Nanobody variants against a bacterial predicted nucleotidyltransferase

The target was a predicted nucleotidyltransferase from bacteria: MEIIDQIISVLEGVEGLKLAIIYGSAVTGTMRGDSDVDIAVLFNHVLDAEQKIELSRLLAQTLRRDVDLVDLAELSGTILKQILCKGRVVIKKDLQALANLYKRMIYNQTDMMPYVIRTLEQRQQRFING

The starting nanobody, numbered sequentially along its chain, was: QVQLQESGGGLVQAGGSLRLSCAASGRLFLLTAMGWFRQAPGKEREFVATVLIANGRPVYADFVKGRFTLSRDNAKNMVYLQMNSLKPEDTAVYYCGAKLPIRGPKDPSRYDYWGQGTQVTVSS

Folding the sequences together gives this model.
């Protein structure tokens, strides 16, 4: 509870943030006092190494815990599925970005990936244009 | 790792106008607000106006009453304070501040970076 509020206080005002998701022990209620905090984020750009270090340091300093920070833009396969299916979305500024991540998760599990992507892009375009 | 440089202060007669500028440089990735505070001799630093960087929304102190307008040039990392209808009680050193966490955008103790200040003097 306090940890989630602290994460929100650090992240919600940062320019370019689209999503923040916590996962692992912080979500399952099994977190011990010395456990790392697992945080996934998505920005309007792919984070470079220095930005990841800066953000991880600020979060760790605020939480007084080690933080494992990952960029959702770089993830696929099993780790993306774990985060989306078992994680808790704590900041959701861009619903379309979240939907696109779910589409990517589904695409990773089908042999018909090209057909699914094309169909979803056409529906997405109609939704945006009206 | 953030440097702030104010400019635009000076002497003006009551009823006049000034525009203050603040240029930010350095590692700006995690800033959540930039804004203005002021301090008259013998008084505590008080909030004037700030902009929330993520959405561009300005927040003003009650005493502003529409006399001051805050704007931001995102491309140049500049924040401007247009001060109109100036009064002698507006006389102070005006400081540009920037902060990381969003909570407490009016609280000077929660700002992480400050400029050196620019003097504004309003004569009667």
């Amino acid at each position: 509870m306090e940890i989630i509020d602290q994460i929100i206080s650090v992240l919600e005002g940062v320019e370019g943030l689209k999503l923040a998701i916590i996962y692992g022990s912080a979500v399952t209620g099994t977190m011990r006092g010395d456990s790392d905090v697992d945080i996934a984020v998505l920005f309007n750009h792919v984070l470079d190494a220095e930005q990841k270090i800066e953000l991880s340091r600020l979060l760790a300093q605020t939480l007084r815990r080690d933080v494992d920070l990952v960029d959702l833009a770089e993830l696929s396969g099993t780790i993306l599925k774990q985060i989306l299916c078992k994680g808790r979305v704590v900041i959701k500024k861009d619903l379309q970005a979240l939907a696109n991540l779910y589409k990517r998760m589904i695409y990773n599990q089908t042999d018909m990936m090209p057909y699914v992507i094309r169909t979803l892009e056409q529906r997405q375009q109609r939704f945006i244009n009206g | 790792q953030v440097q702030l440089q104010e400019s635009g202060g000076g002497l003006v007669q009551a009823g006049g106008s000034l525009r203050l500028s603040c240029a930010a440089s350095g590692r700006l990735f995690l800033l959540t607000a930039m804004g203005w505070f002021r301090q008259a001799p013998g008084k505590e630093r008080e909030f004037v106006a700030t902009v929330l960087i993520a959405n561009g929304r300005p927040v003003y102190a009650d005493f502003v009453k529409g006399r001051f307008t805050l704007s931001r040039d995102n491309a140049k990392n500049m924040v401007y304070l247009q001060m109109n209808s100036l009064k002698p009680e507006d006389t102070a050193v005006y400081y540009c501040g920037a902060k990381l966490p969003i909570r407490g955008p009016k609280d000077p103790s929660r700002y992480d970076y400050w400029g050196q200040g620019t003097q504004v003097t309003v004569s009667s």

All structures here were computer models of the two proteins together, and every outcome was predicted from them rather than measured.

1. The first variant was R27N/I102L. The binder's R27, in CDR1, formed salt bridges with target E50 and E54, while I102, in CDR3, rested against target G13. Predicted affinity was about the same, so the starting design was kept. N27 hydrogen-bonded to E54, perhaps partly offsetting the lost charge pairing, and L102 grazed target S9.

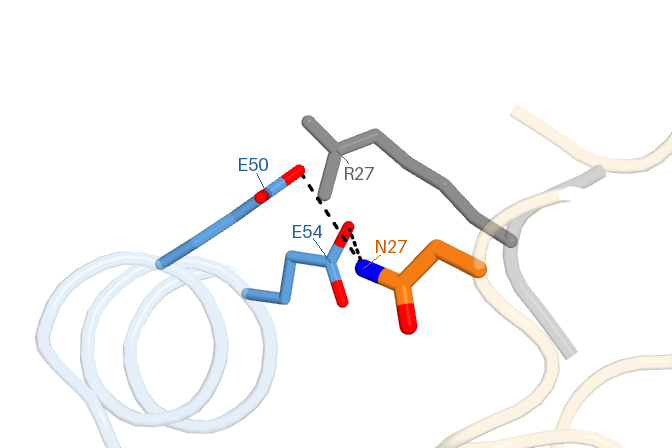
R27N beside target E50 and E54, with the old side chain gray, the new one orange and target residues blue. Dashes in these pictures mark polar contacts in a single prediction; some don't hold up in repeat predictions, and the text doesn't count them.

2. R27N/F29L/A54F changed that same arginine, along with F29, which lay against target F43, L47 and Q51, and CDR2's A54, which touched target G13. The variant ranked far worse. It could not be placed reliably on the target; losing the aromatic ring was one possible cause among three replacements.

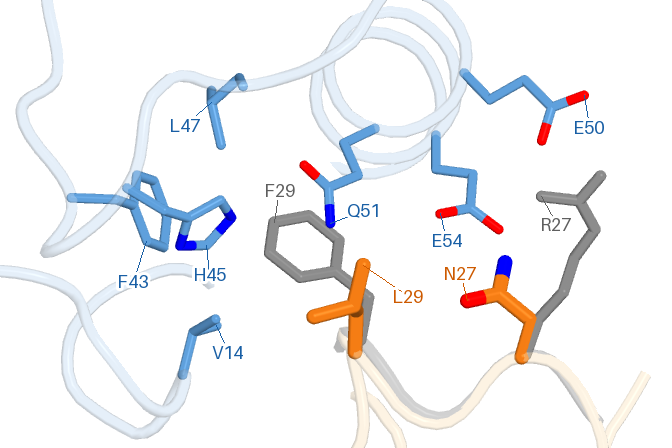
F29L and R27N, overlaid on the earlier pose, near target F43, L47, E50, Q51 and E54.

3. L31Y replaced a CDR1 leucine that only brushed target G13. The modelled interaction became far weaker. No dependable pose emerged, and so faint a contact did not explain the loss, though the bulky ring may have disturbed the loop.

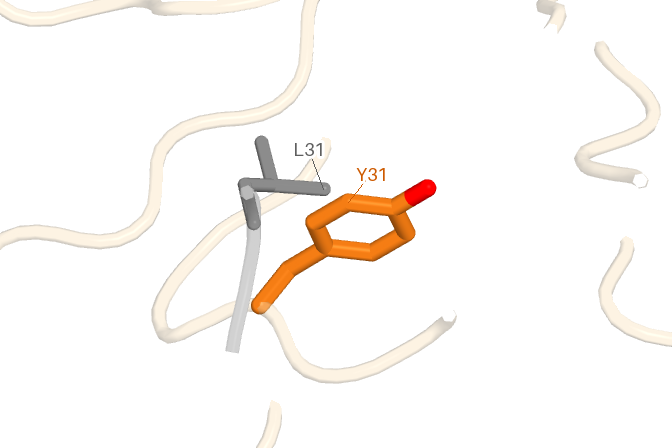
L31Y, with no target residue near enough to be drawn.

4. In CDR2, I53N replaced an isoleucine lying against target E15. Predicted affinity was far lower, and the binder's placement became uncertain. Asparagine was probably a poor substitute for nonpolar contact along the glutamate's carbon chain.

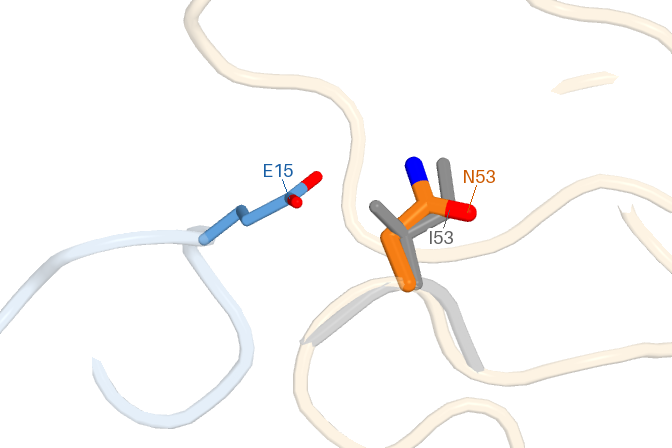
I53N beside target E15.

5. F29Y/L30P altered the phenylalanine at target F43, L47 and Q51, and the leucine nestled among target V14, E54, L55 and L58. This pair ranked far worse, with no trustworthy contacts to read. The added hydroxyl may have suited a largely nonpolar patch badly, or proline may have bent CDR1 and sacrificed the leucine's packing.

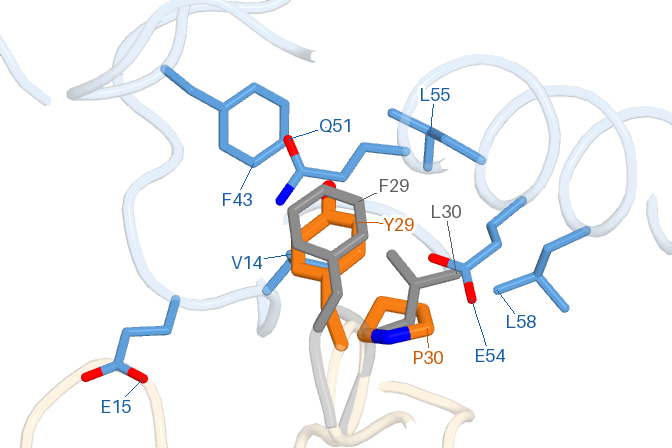
F29Y/L30P, overlaid on the earlier pose, near target V14, F43, Q51, E54, L55 and L58.

6. F29T/P101D/I102Q put polar residues at F29, on the target's F43 patch, and at CDR3's P101 and I102, which skimmed target S9 and leaned on target G13, respectively. The modelled interaction was much weaker. The complex had no convincing arrangement, plausibly because so much nonpolar surface was removed at once.

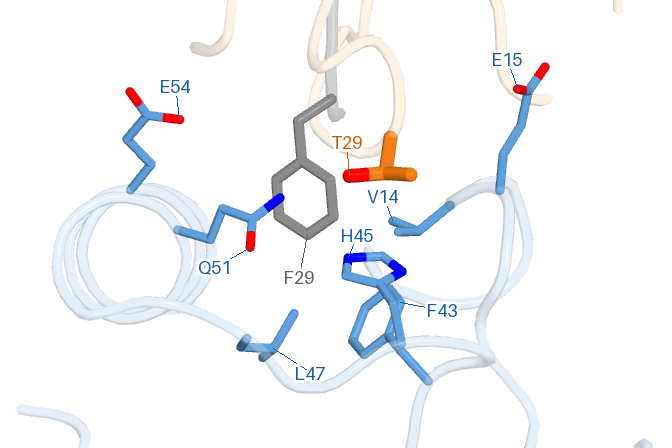
F29T near target V14, F43, H45, L47 and Q51.

7. L100Y/I102L changed two CDR3 residues: L100 had no consistent target contact, and I102 touched target G13. The variant ranked better and became the best design so far. Y100 reached target L58, and L102 covered E12 as well as G13. This broader packing probably helped, although neither replacement was tested alone.

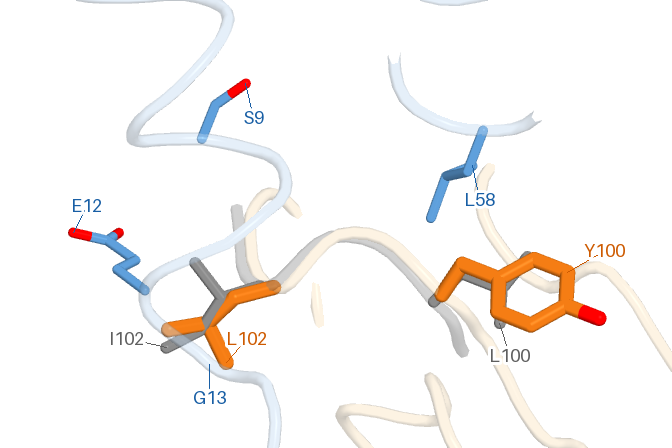
L100Y/I102L with target S9, E12, G13 and L58.

8. On that new background, L30F/L31I changed the leucine among target V14, E54, L55 and L58, and its neighbour at the edge of target G13. Predicted affinity came out far lower, without a reliable pose. Phenylalanine may have been too large for the site, though the two effects were not separated.

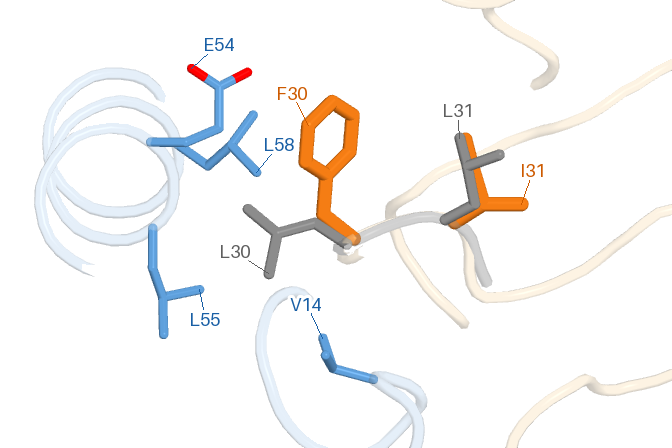
L30F/L31I with target V14, E54, L55 and L58.

9. Next came I53R/P101G/K106R. I53 lay against target E15, P101 lightly touched target S9, and CDR3's K106 had no lasting contact. The variant ranked worse. Yet R53 formed a salt bridge with E15, G101 grazed S9 and V10, and the binder's L102 gained a backbone hydrogen bond with S9, while R106 stayed unengaged. These contacts did not explain the decline.

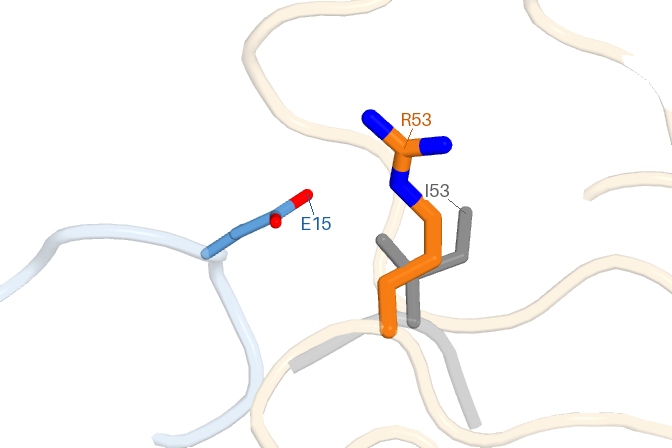
I53R beside target E15.

10. R27K/L30V/T32H lay entirely in CDR1. R27 paired with target E50 and E54, close to the like-charged R57; L30 sat among target V14, E54, L55 and L58; and T32 touched target G13 and V14. The modelled interaction grew far weaker, leaving the pose unresolved. Valine's shorter reach or histidine's bulk could have spoiled the fit, and lysine may have paired differently.

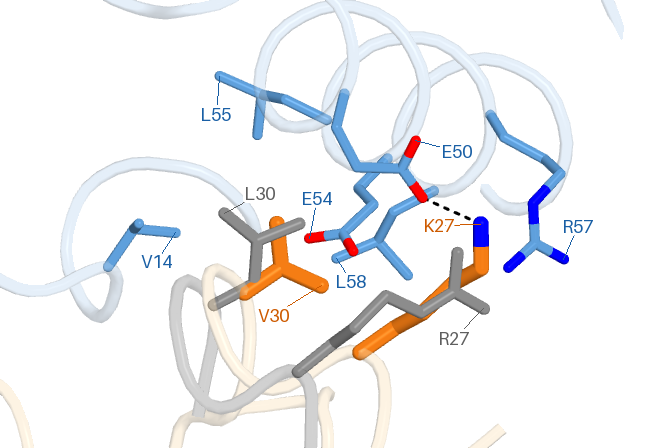
L30V and R27K with target V14, E50, E54, L55, R57 and L58.

11. L31P/L102M replaced one leucine that scarcely met target G13 and another that covered target E12 and G13. It ranked far worse and gave no credible placement. Proline, which restricts the backbone, may have distorted CDR1, but a contribution from methionine could not be excluded.

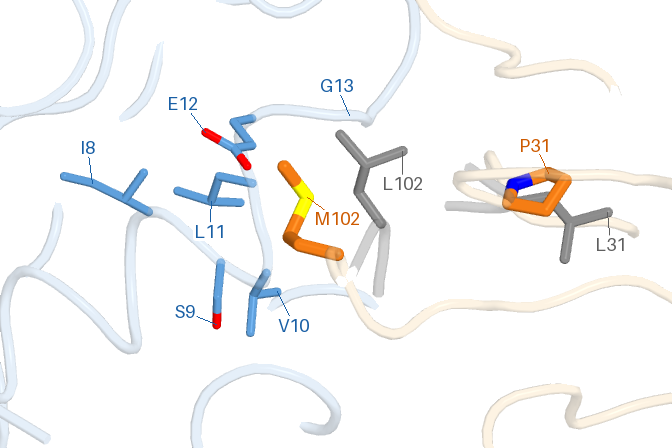
L31P/L102M, overlaid on the earlier pose, with target residues I8 through G13.

12. L102G removed the side chain lying over target E12 and G13. Predicted affinity was essentially unchanged, and leucine was retained. G102 only brushed target S9 and the binder's Y100 left target L58, but P101 settled against V10 and L58. CDR3 apparently compensated by shifting its contacts.

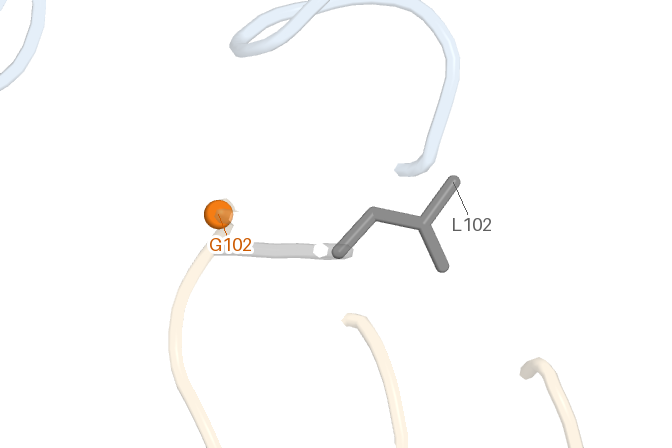
L102G, with the old binder laid onto the new pose and no target residue near enough to be drawn.

13. In L31I/T32V/R103P, the old L31 grazed target G13, T32 rested on G13 and V14, and CDR3's R103 by then had no stable contact. The modelled interaction got stronger, making this the best design so far. V32 kept threonine's partners, while I31 and P103 made no steady contact. The binder's P101 gained target V10 and L58, as Y100 lost L58 and L102 lost E12. Exchanging a hydroxyl for a methyl may have suited V14, or proline may have stiffened CDR3. The tolerance of I31 here also pointed to L30F as the likelier problem in variant 8.

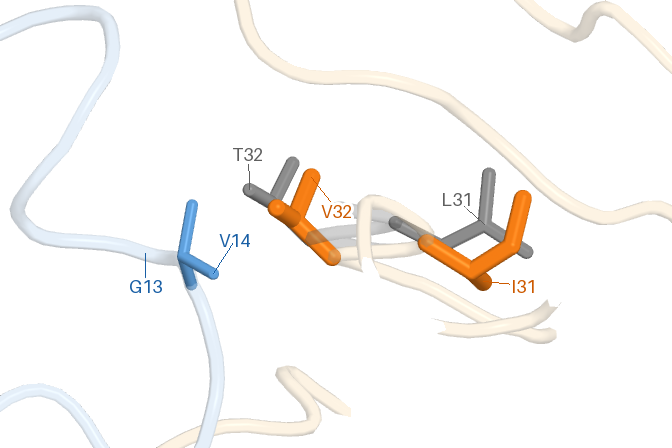
T32V and L31I with target G13 and V14.

14. R27N/F29L/L102V changed the arginine paired with target E54, the phenylalanine against target V14, F43, L47 and Q51, and a leucine now just skimming target S9. Predicted affinity was much lower, and no pose could be trusted. Variant 2 had shared R27N/F29L, whereas variant 1 had tolerated R27N, so suspicion fell on losing the ring.

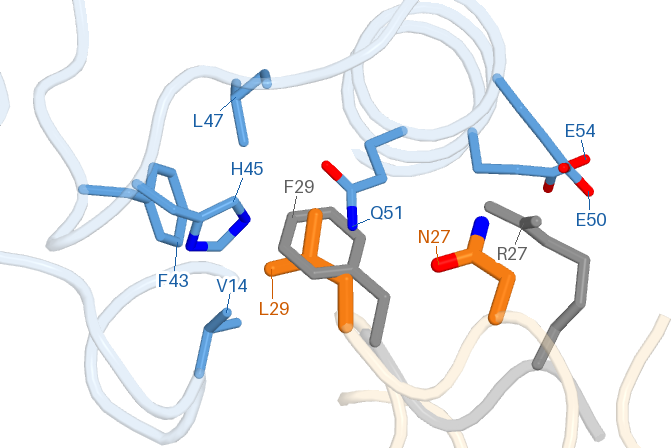
F29L and R27N near target V14, F43, L47, E50, Q51 and E54.

15. P101V/L102G replaced the proline against target V10 and L58 and the leucine at the fringe of target S9. The result ranked worse. V101 kept proline's partners, G102 had no regular contact, and Y100 hydrogen-bonded to target E54. However, the binder's L30 lost target L58, suggesting that the altered CDR3 interfered with CDR1's packing.

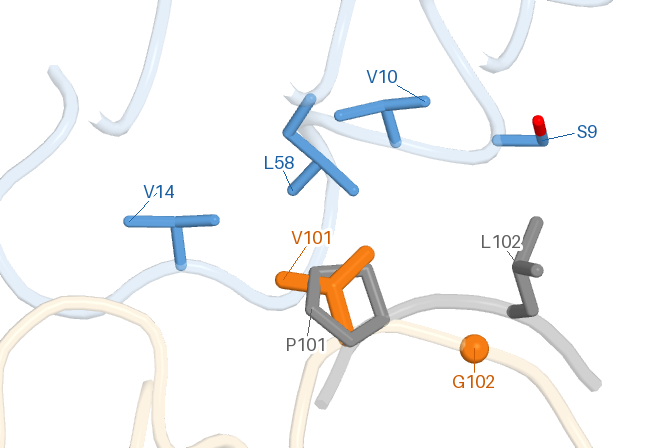
P101V/L102G with target S9, V10, V14 and L58.

16. P101G alone replaced that same proline on target V10 and L58. Predicted affinity was higher, and the replacement was kept. G101 only grazed target S9 and V10, but Y100 returned to L58, and L102 regained E12 and formed a backbone-to-backbone hydrogen bond with S9. The binder's A54 lost target G13. Glycine probably let the loop settle in a way that proline and valine did not. Variant 9 had also carried P101G, so its decline may have reflected its other replacements or its earlier background.

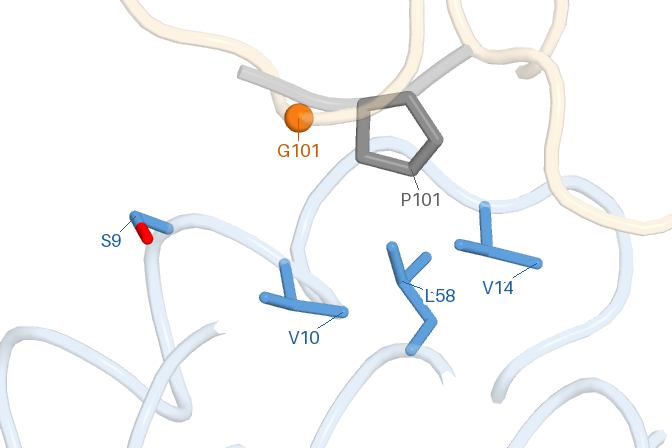
P101G with target S9, V10, V14 and L58.

The best design overall carried L31I/T32V/L100Y/P101G/I102L/R103P and ranked far better than the start, with an interface predicted at moderate confidence: QVQLQESGGGLVQAGGSLRLSCAASGRLFLIVAMGWFRQAPGKEREFVATVLIANGRPVYADFVKGRFTLSRDNAKNMVYLQMNSLKPEDTAVYYCGAKYGLPGPKDPSRYDYWGQGTQVTVSS

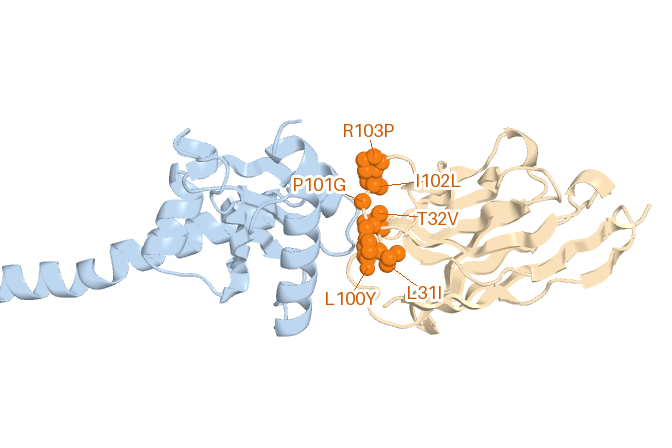
The whole final complex, with the target pale blue, the binder pale orange and side chains that differ from the start as orange spheres.

What, then, did this target want? The predictions favored a largely nonpolar CDR1: phenylalanine at 29 against target F43, L47 and Q51, leucine at 30 among V14, E54, L55 and L58, and a small residue such as valine at 32 over G13 and V14. Around that core, the binder's R27 paired with target E50 and E54, though it appeared replaceable, while I53 and framework R72 met target E15 through packing and a salt bridge, respectively.

In CDR3, they favored tyrosine at 100 reaching target L58 and glycine at 101, with L102's backbone and P103 meeting target S9. The side chain at 102 seemed less important. They disfavored asparagine at 53 and tyrosine at 31, as well as the combination containing proline at 31 and every combination that replaced F29 or L30.